# A nanobody against lipid A biosynthesis lauroyl acyltransferase

The surface covered by this nanobody (VHH) combined helices, short stretches of strand and the loops around them, with polar and nonpolar side chains side by side. It belonged to lipid A biosynthesis lauroyl acyltransferase from Xanthomonadaceae. The structures and binding effects described here, however plausible, were computed and not measured.

Target sequence: MLAPISKVAGAVYWSVSAESRQIILDNLSLCFPELSERARVDMGRASLAQAVLGYLEKGRWWFGDASTQPCVVDGLEHLQQLTSAGRGVLLLGFHFSDMETAVQLLNERIPLCAMYMRRPNPLVDAASRRSRGRRQLTMIERSDVRGVLSALRDGAVMWFAPDQEYRDRNQVPAPFFGMVLNTLSSATRLVKLSGAAVVAFTHHRERDGCRISLSPPLEGFGEDPAADAMRVNRILEEAIRRNPSAYFWINRRLRGHSVAAQA

Starting nanobody: EVQLVESGGGVVQPGGSLRLSCAASGFTIRDFMNYWYRQAAGIERELIASILRKGTTMYVDSVKGRFTISRDNSENTMYLQMNSLRAEDTGLYYCAALRGLGGEPLATLYWGQGTLVTVSS

Backbone model:
Amino acid sequence: MLAPISKVAGAVYWSVSAESRQIILDNLSLCFPELSERARVDMGRASLAQAVLGYLEKGRWWFGDASTQPCVVDGLEHLQQLTSAGRGVLLLGFHFSDMETAVQLLNERIPLCAMYMRRPNPLVDAASRRSRGRRQLTMIERSDVRGVLSALRDGAVMWFAPDQEYRDRNQVPAPFFGMVLNTLSSATRLVKLSGAAVVAFTHHRERDGCRISLSPPLEGFGEDPAADAMRVNRILEEAIRRNPSAYFWINRRLRGHSVAAQA
Amino acid sequence: EVQLVESGGGVVQPGGSLRLSCAASGFTIRDFMNYWYRQAAGIERELIASILRKGTTMYVDSVKGRFTISRDNSENTMYLQMNSLRAEDTGLYYCAALRGLGGEPLATLYWGQGTLVTVSS
Repeated sequence: MLAPISKVAGAVYWSVSAESRQIILDNLSLCFPELSERARVDMGRASLAQAVLGYLEKGRWWFGDASTQPCVVDGLEHLQQLTSAGRGVLLLGFHFSDMETAVQLLNERIPLCAMYMRRPNPLVDAASRRSRGRRQLTMIERSDVRGVLSALRDGAVMWFAPDQEYRDRNQVPAPFFGMVLNTLSSATRLVKLSGAAVVAFTHHRERDGCRISLSPPLEGFGEDPAADAMRVNRILEEAIRRNPSAYFWINRRLRGHSVAAQA
Repeated sequence: EVQLVESGGGVVQPGGSLRLSCAASGFTIRDFMNYWYRQAAGIERELIASILRKGTTMYVDSVKGRFTISRDNSENTMYLQMNSLRAEDTGLYYCAALRGLGGEPLATLYWGQGTLVTVSS
């Protein structure tokens, strides 16, 4: 049983890592200023426990101990219809703690590939690539634009998670939780050049399994980078608000930002 | 009526080569995206190679450079050429197909029965 272990390990981690605690609390104060400090601390502790659970689940998938889990996939027909039409799909994912489980379970229904970014440290890069591709997921480097376009034009369902800090020229400002945040805009160009559809891929843990939600194709995606970035951020905001403790808050994407007026 | 039948499995020494075949019936392999999976004892079945409708190929890192997926549309058959085999390549190998163009049922993943590959000295 991984959940009780993750709660204990998460509590220890919260207690011993002032840096991680501060990153989480800073992000939560920016995204949920309306909550009391106590509520944000409670949310932060829960999110770290879920992050640990996500890490344990990732290990389970990679070392072959992942048994089949019950999984309800709402909207699978949207993906099936696109694939049957020969159309590639850019599958927008986000860094929630159950991400590895959800990706692997969807991959059992329709084979996926993923864009990944080569890490600067060769040992870290090799380990990351081996871990991600070892058992169940084919990978293409994000910098291999021709390879990515070729796969999308050829009908691939390609997972891409735009919600972390990236070193990339292709970013535009877009609203996120009352802030203006540099947001990856490369999806617009990929979609325009490939003709791929864009499908939002969200998910959450259920008591006895996983629930995956696949949106209908996002209409009009591929023309306006600013509009596309805004839509991506709004989808993420909605997913976070439904399950805020499940999001991976140990990230520096919001570093140096302050709350701005939102519509 | 969709059927996939693997063949070509067997026993081979480390460093050796083996070619797996996957014969398709009840559909035209060109209209499908095609895959090879393997299952080692005690672990889940894993995707190792893909060939998409127009011939784009993709591989997991553990087989990249050693395995080659291909297909022959005139023979309605998919292949996996396995070179530089290692003990960890031992397992059941399955071919699979996913409808990538038209027809019913929509985007259903079809499986073969598996062919055993054993790499031992």

Residues were numbered sequentially along each chain, not by an antibody convention. Of the binder's three recognition loops, CDR1 met target Pro111, CDR2 spanned the target's strands and its helix ending at Asp154, and CDR3 followed the target helix bearing Gln80. Each variant was made from the working design, the best so far, and compared with it.

## The Gln80 helix and the strands of the target

The first variant changed leucine 106 to valine in CDR3, where the leucine rested against target Gln80. In simulations of the complex, it was predicted to bind far less favorably than the starting design and was set aside. No reliable binding arrangement emerged. Valine is shorter and branches nearer the backbone, so it may have failed to reach the helix.

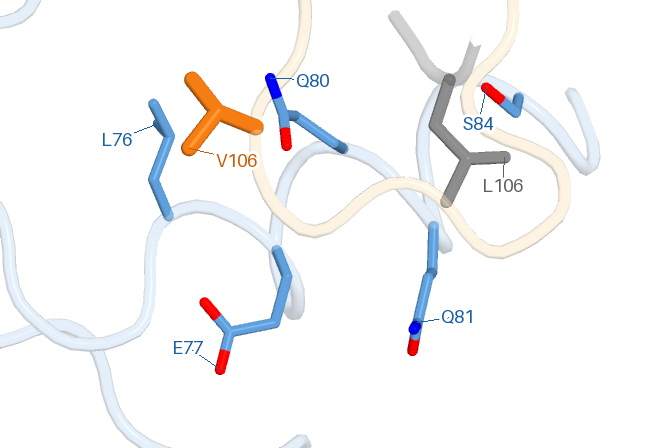
Leucine 106 to valine, laid onto the earlier pose near target Glu77, Gln80 and Gln81, with the old side chain gray, the new one orange and target residues blue. These views use one predicted model apiece and draw its polar contacts as dashes; some don't hold up in repeat predictions, and the text doesn't count them.

In CDR2, changing methionine 58 to leucine altered a residue lying on target Cys113, Thr138 and Ile140. This variant gained predicted affinity and became the working design. Leu58 touched the same partners, perhaps covering them with less flexibility to surrender. Elsewhere, the backbones of binder Pro105 and Ala107 gained hydrogen bonds to target Ser84 and Gln80, while binder Gly55 lost its bond to target Asp154.

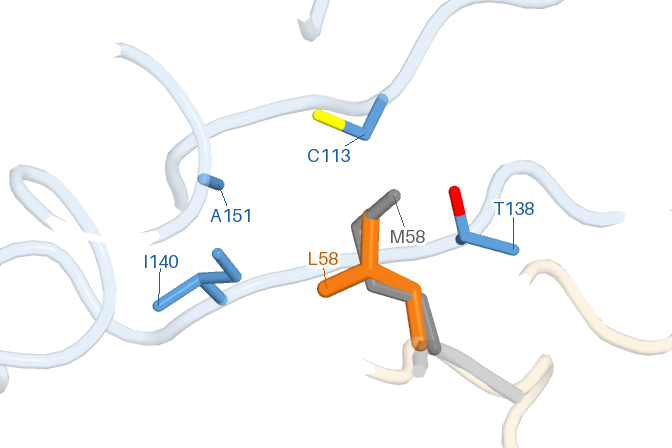
Methionine 58 to leucine, beside target Cys113, Thr138, Ile140 and Ala151.

The neighboring change, tyrosine 59 to threonine, replaced a binder residue that only grazed target Thr138 and Met139. Binding was expected to decrease, and the tyrosine stayed. The nanobody adopted a different pose, in which Thr59 had no lasting target contact. The ring may have supported the binder's own structure, since its direct contacts explained little.

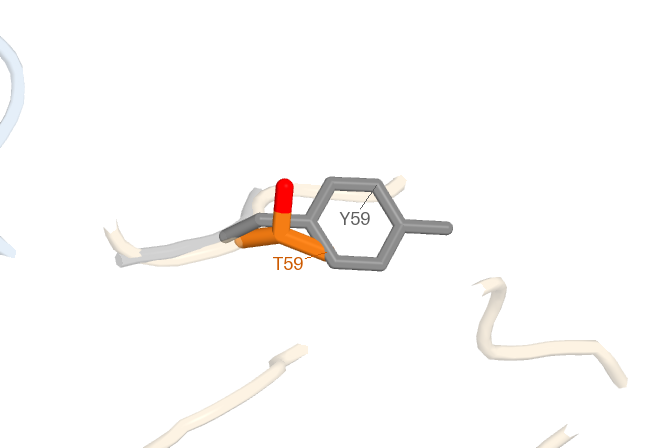
Tyrosine 59 to threonine, with the old binder laid onto the new pose.

## The middle of CDR3 and the CDR1 contact

Changing glycine 102 to proline affected a CDR3 residue with no persistent target contact in the working design. The variant's modelled binding outperformed that design, and the change was carried forward. Pro102 also lacked a steady partner, but proline restricts the backbone and may have settled the loop. Binder Asp61 gained packing against target Arg129 and a salt bridge to Arg132, while binder Arg53 lost a hydrogen bond to target Gly86.

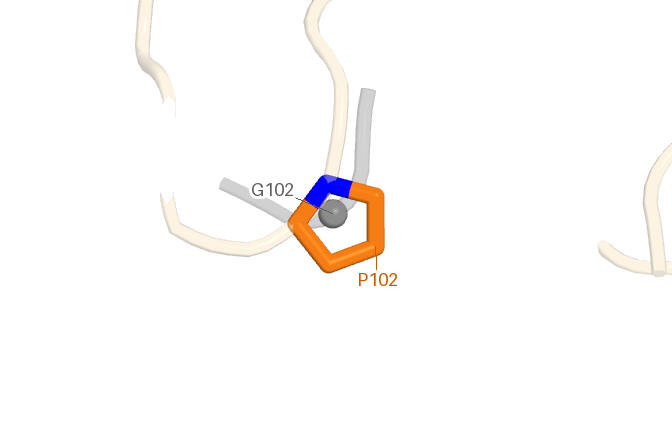
Glycine 102 to proline in the binder.

In CDR1, tyrosine 35 to proline replaced the ring that lay against target Pro111. In simulations, this variant was predicted to bind far less favorably than the working design and was dropped. Its position on the target was uncertain. Aromatic faces pack well against proline, and that pairing was probably lost, possibly along with the local backbone shape.

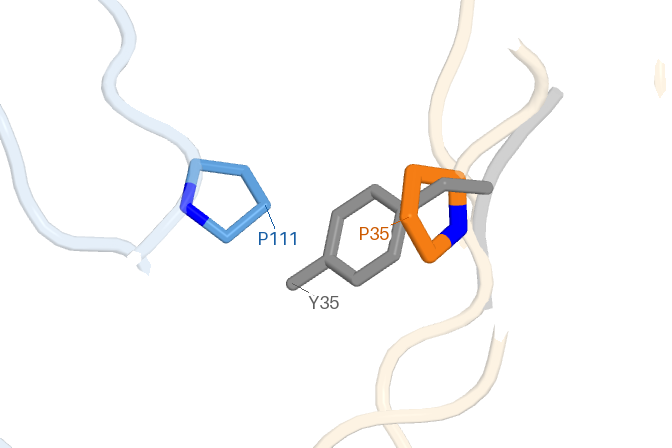
Tyrosine 35 to proline, laid onto the earlier pose beside target Pro111.

## CDR2 between the strands and the Asp154 helix

Leucine 58 to isoleucine altered the binder's contact with target Cys113, Thr138 and Ile140. The variant was predicted to lose much of its affinity, so leucine remained. No dependable pose was found. Methionine and leucine both lack a branch next to the backbone, which suggested that isoleucine's shape fitted poorly despite its similar hydrophobicity.

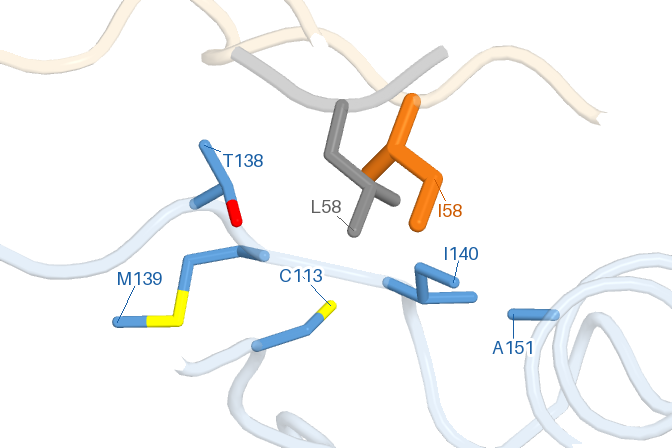
Leucine 58 to isoleucine, near target Cys113, Thr138 and Ile140.

Threonine 56 to isoleucine replaced a binder residue that hydrogen-bonded to target Ser150 and Asp154 and leaned on Ala151. Binding was expected to fall sharply, and the change was not kept. The complex could not be modelled with confidence. Isoleucine may have given up the hydroxyl's bonds without supplying useful packing in return.

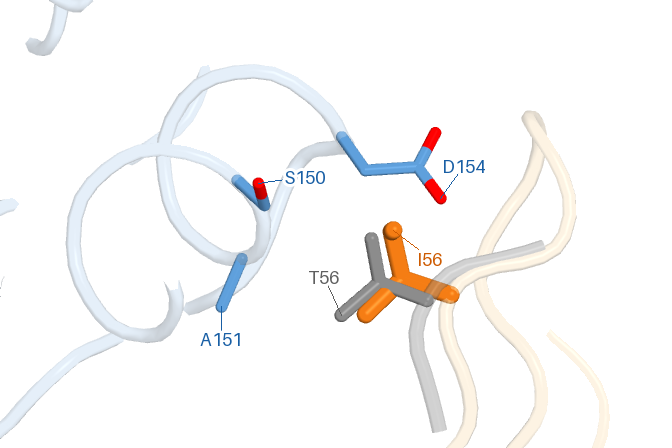
Threonine 56 to isoleucine, beside target Ser150, Ala151 and Asp154.

Threonine 56 to glutamine offered the same target residues an amide. This variant's computed binding fell far short of the working design, which again stood. No convincing pose emerged. Polarity alone seemed insufficient, perhaps because the longer, flexible chain could neither reproduce threonine's bonds nor lie firmly on the helix.

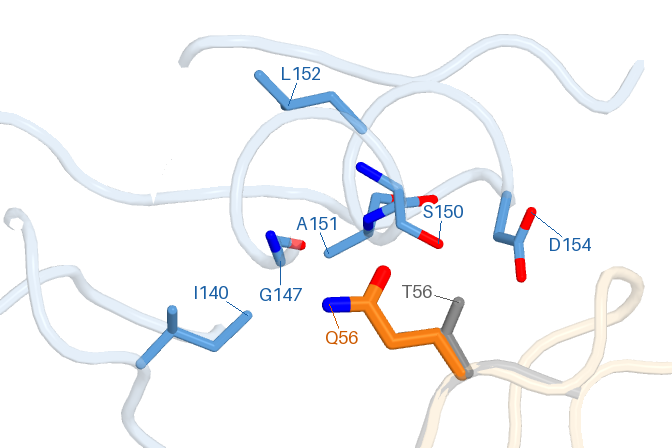
Threonine 56 to glutamine, laid onto the earlier pose near target Ser150, Ala151 and Asp154.

## Around target Gly86 and Asp154

One variant combined arginine 53 to lysine, leucine 98 to valine and glycine 100 to proline. Binder Arg53 had touched target Gly86 and hydrogen-bonded to the backbones of Thr83 and Asp154. In CDR3, Leu98 had rested on target Thr83 and Ile110, and Gly100 had brushed target Ser84. In simulations, the variant was predicted to bind far less favorably and was discarded. It had no well-defined placement. Reduced packing or a distorted loop was plausible, but no single change could be blamed.

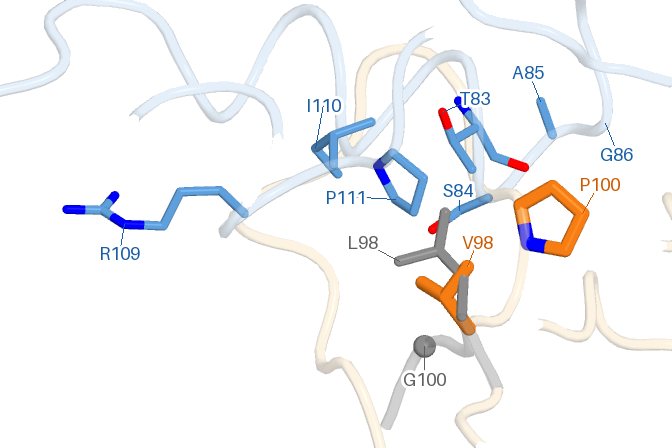
Leucine 98 to valine and glycine 100 to proline, laid onto the earlier pose near target Thr83, Ser84 and Ile110.

Arginine 53 to tyrosine, made alone, again altered the binder's contact with target Thr83, Gly86 and Asp154. The variant roughly kept its predicted affinity, and arginine was retained. Tyr53 still touched target Gly86 and hydrogen-bonded to the Thr83 backbone and, through its own backbone, to Asp154. A positive charge therefore seemed unnecessary here.

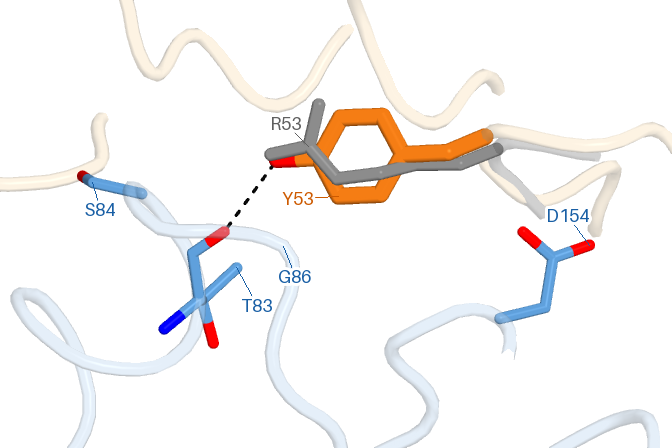
Arginine 53 to tyrosine, with target Thr83, Ser84, Gly86 and Asp154.

Lysine 54 to arginine exchanged a binder residue that lay against target Asp154 and bonded to it through the backbone. Binding was expected to stay about level, leaving the working design unchanged. Arg54 preserved the packing but not the hydrogen bond. Either long, positive side chain apparently suited the acidic neighbor.

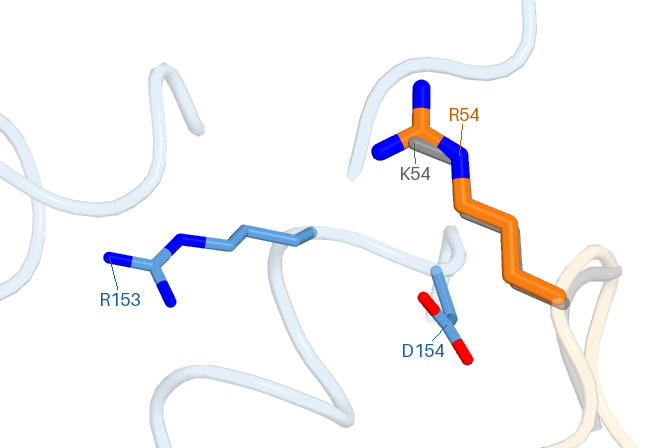
Lysine 54 to arginine, beside target Arg153 and Asp154.

Glycine 55 to arginine added a side chain where the binder only skimmed target Asp154. The variant's predicted binding surpassed the working design, which it replaced. Arg55 bonded to target Asp154 through its backbone, and binder Thr56 gained a hydrogen bond to the backbone of target Ser150, although the salt bridge to target Arg132 disappeared. The benefit may have come from how the loop sat, since the new side chain formed no salt bridge.

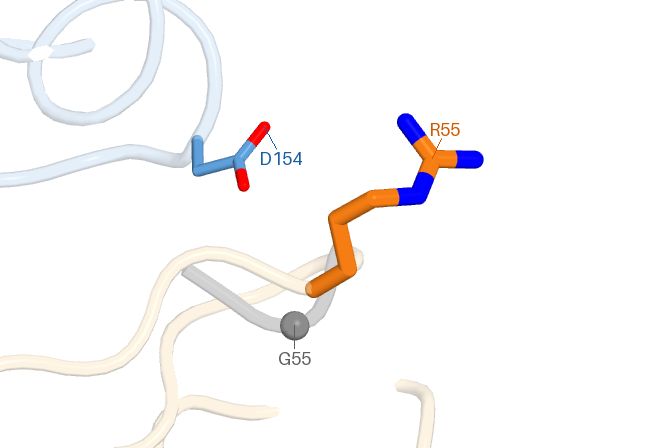
Glycine 55 to arginine, beside target Asp154.

Another variant combined arginine 55 to glycine, threonine 56 to tyrosine and arginine 99 to glycine. Binder Arg55 had bonded to target Asp154, Thr56 had engaged target Ser150, Ala151 and Asp154, and Arg99 in CDR3 had no regular partner. In simulations, the variant was predicted to bind more favorably than the working design, and all three changes were carried forward.

Tyr56 lacked threonine's side-chain hydrogen bonds but extended the packing to target Gly147. Binder residues 54, 55 and 56 all made backbone hydrogen bonds to target Asp154, and binder Ala107 gained one to the backbone of target Gln80. A broad ring along the helix might have repaid the lost bonds as isoleucine and glutamine could not, although its contribution was not isolated.

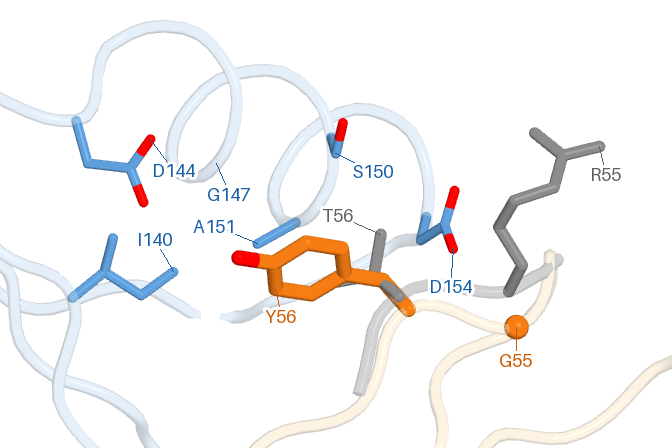
Threonine 56 to tyrosine and arginine 55 to glycine, near target Gly147, Ser150, Ala151 and Asp154.

## Target Pro111 and the surrounding helices

Tyrosine 35 to histidine put a different ring at the binder's contact with target Pro111. The variant suffered a large loss of predicted affinity and was not adopted. It yielded no trustworthy pose. Together with the proline result, this suggested a need for a broad aromatic face, which the smaller, more polar histidine could not supply.

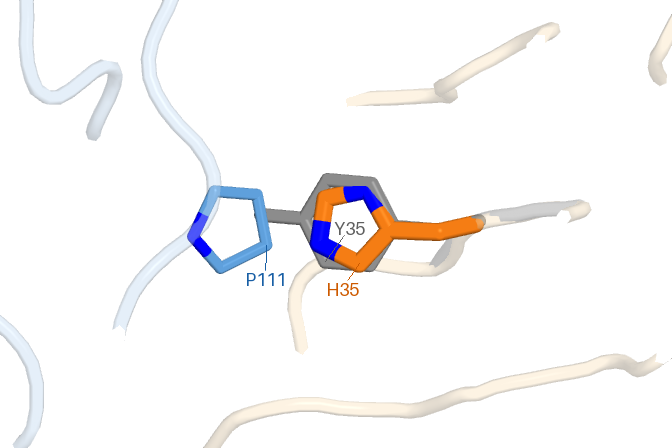
Tyrosine 35 to histidine, laid onto the earlier pose beside target Pro111.

Leucine 52 to tryptophan, arginine 53 to tyrosine and alanine 107 to lysine were made together. Binder Leu52 had touched target Ala151, Asp154 and Ala156, binder Arg53 had met target Gly86 and Asp154, and binder Ala107 had nestled against target Gln80, Thr83 and Ser84. Binding was expected to decrease greatly, and the working design stood.

The nanobody sat differently, with Trp52 reaching target Cys113, Thr138 and Ile140, Tyr53 holding only a backbone bond to target Asp154, and Lys107 lying on target Arg109, Ile110 and Pro111. Because tyrosine 53 had been tolerated earlier, added bulk at 52 or 107 was the likelier cause, though the two could not be separated.

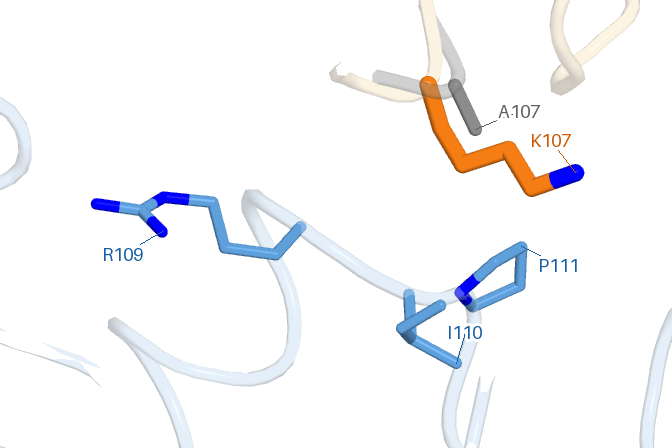
Alanine 107 to lysine, with the old binder laid onto the new pose near target Arg109, Ile110 and Pro111.

## The whole interface

The best design differed from the start by threonine 56 to tyrosine, methionine 58 to leucine, arginine 99 to glycine and glycine 102 to proline. Its predicted binding was far better, and its interface was modelled with confidence.

Final nanobody: EVQLVESGGGVVQPGGSLRLSCAASGFTIRDFMNYWYRQAAGIERELIASILRKGYTLYVDSVKGRFTISRDNSENTMYLQMNSLRAEDTGLYYCAALGGLPGEPLATLYWGQGTLVTVSS

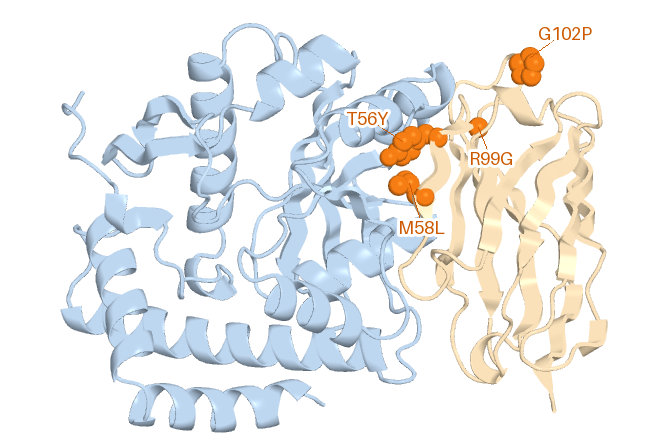
The whole final complex, with the target pale blue, the binder pale orange and side chains that differ from the start as orange spheres.

The predictions favored a binder with tyrosine at 35 against target Pro111, leucine at 58 on the target's strands and leucine at 106 on its Gln80 helix. They also favored a CDR2 backbone hydrogen-bonded to target Asp154, proline at 102, and tyrosine at 56 in the company of glycines at 55 and 99. Binder position 53 accepted arginine or tyrosine, and 54 lysine or arginine.

The changes to avoid, on these predictions, were valine at 106, isoleucine at 58, isoleucine or glutamine at 56, proline or histidine at 35, and threonine at 59. Binder Leu52, Leu98, Gly100 and Ala107 seemed best left alone, though they were changed only in combinations. At the packing sites, this surface appeared to ask for a particular side-chain shape, and chemical similarity was a poor guide to it.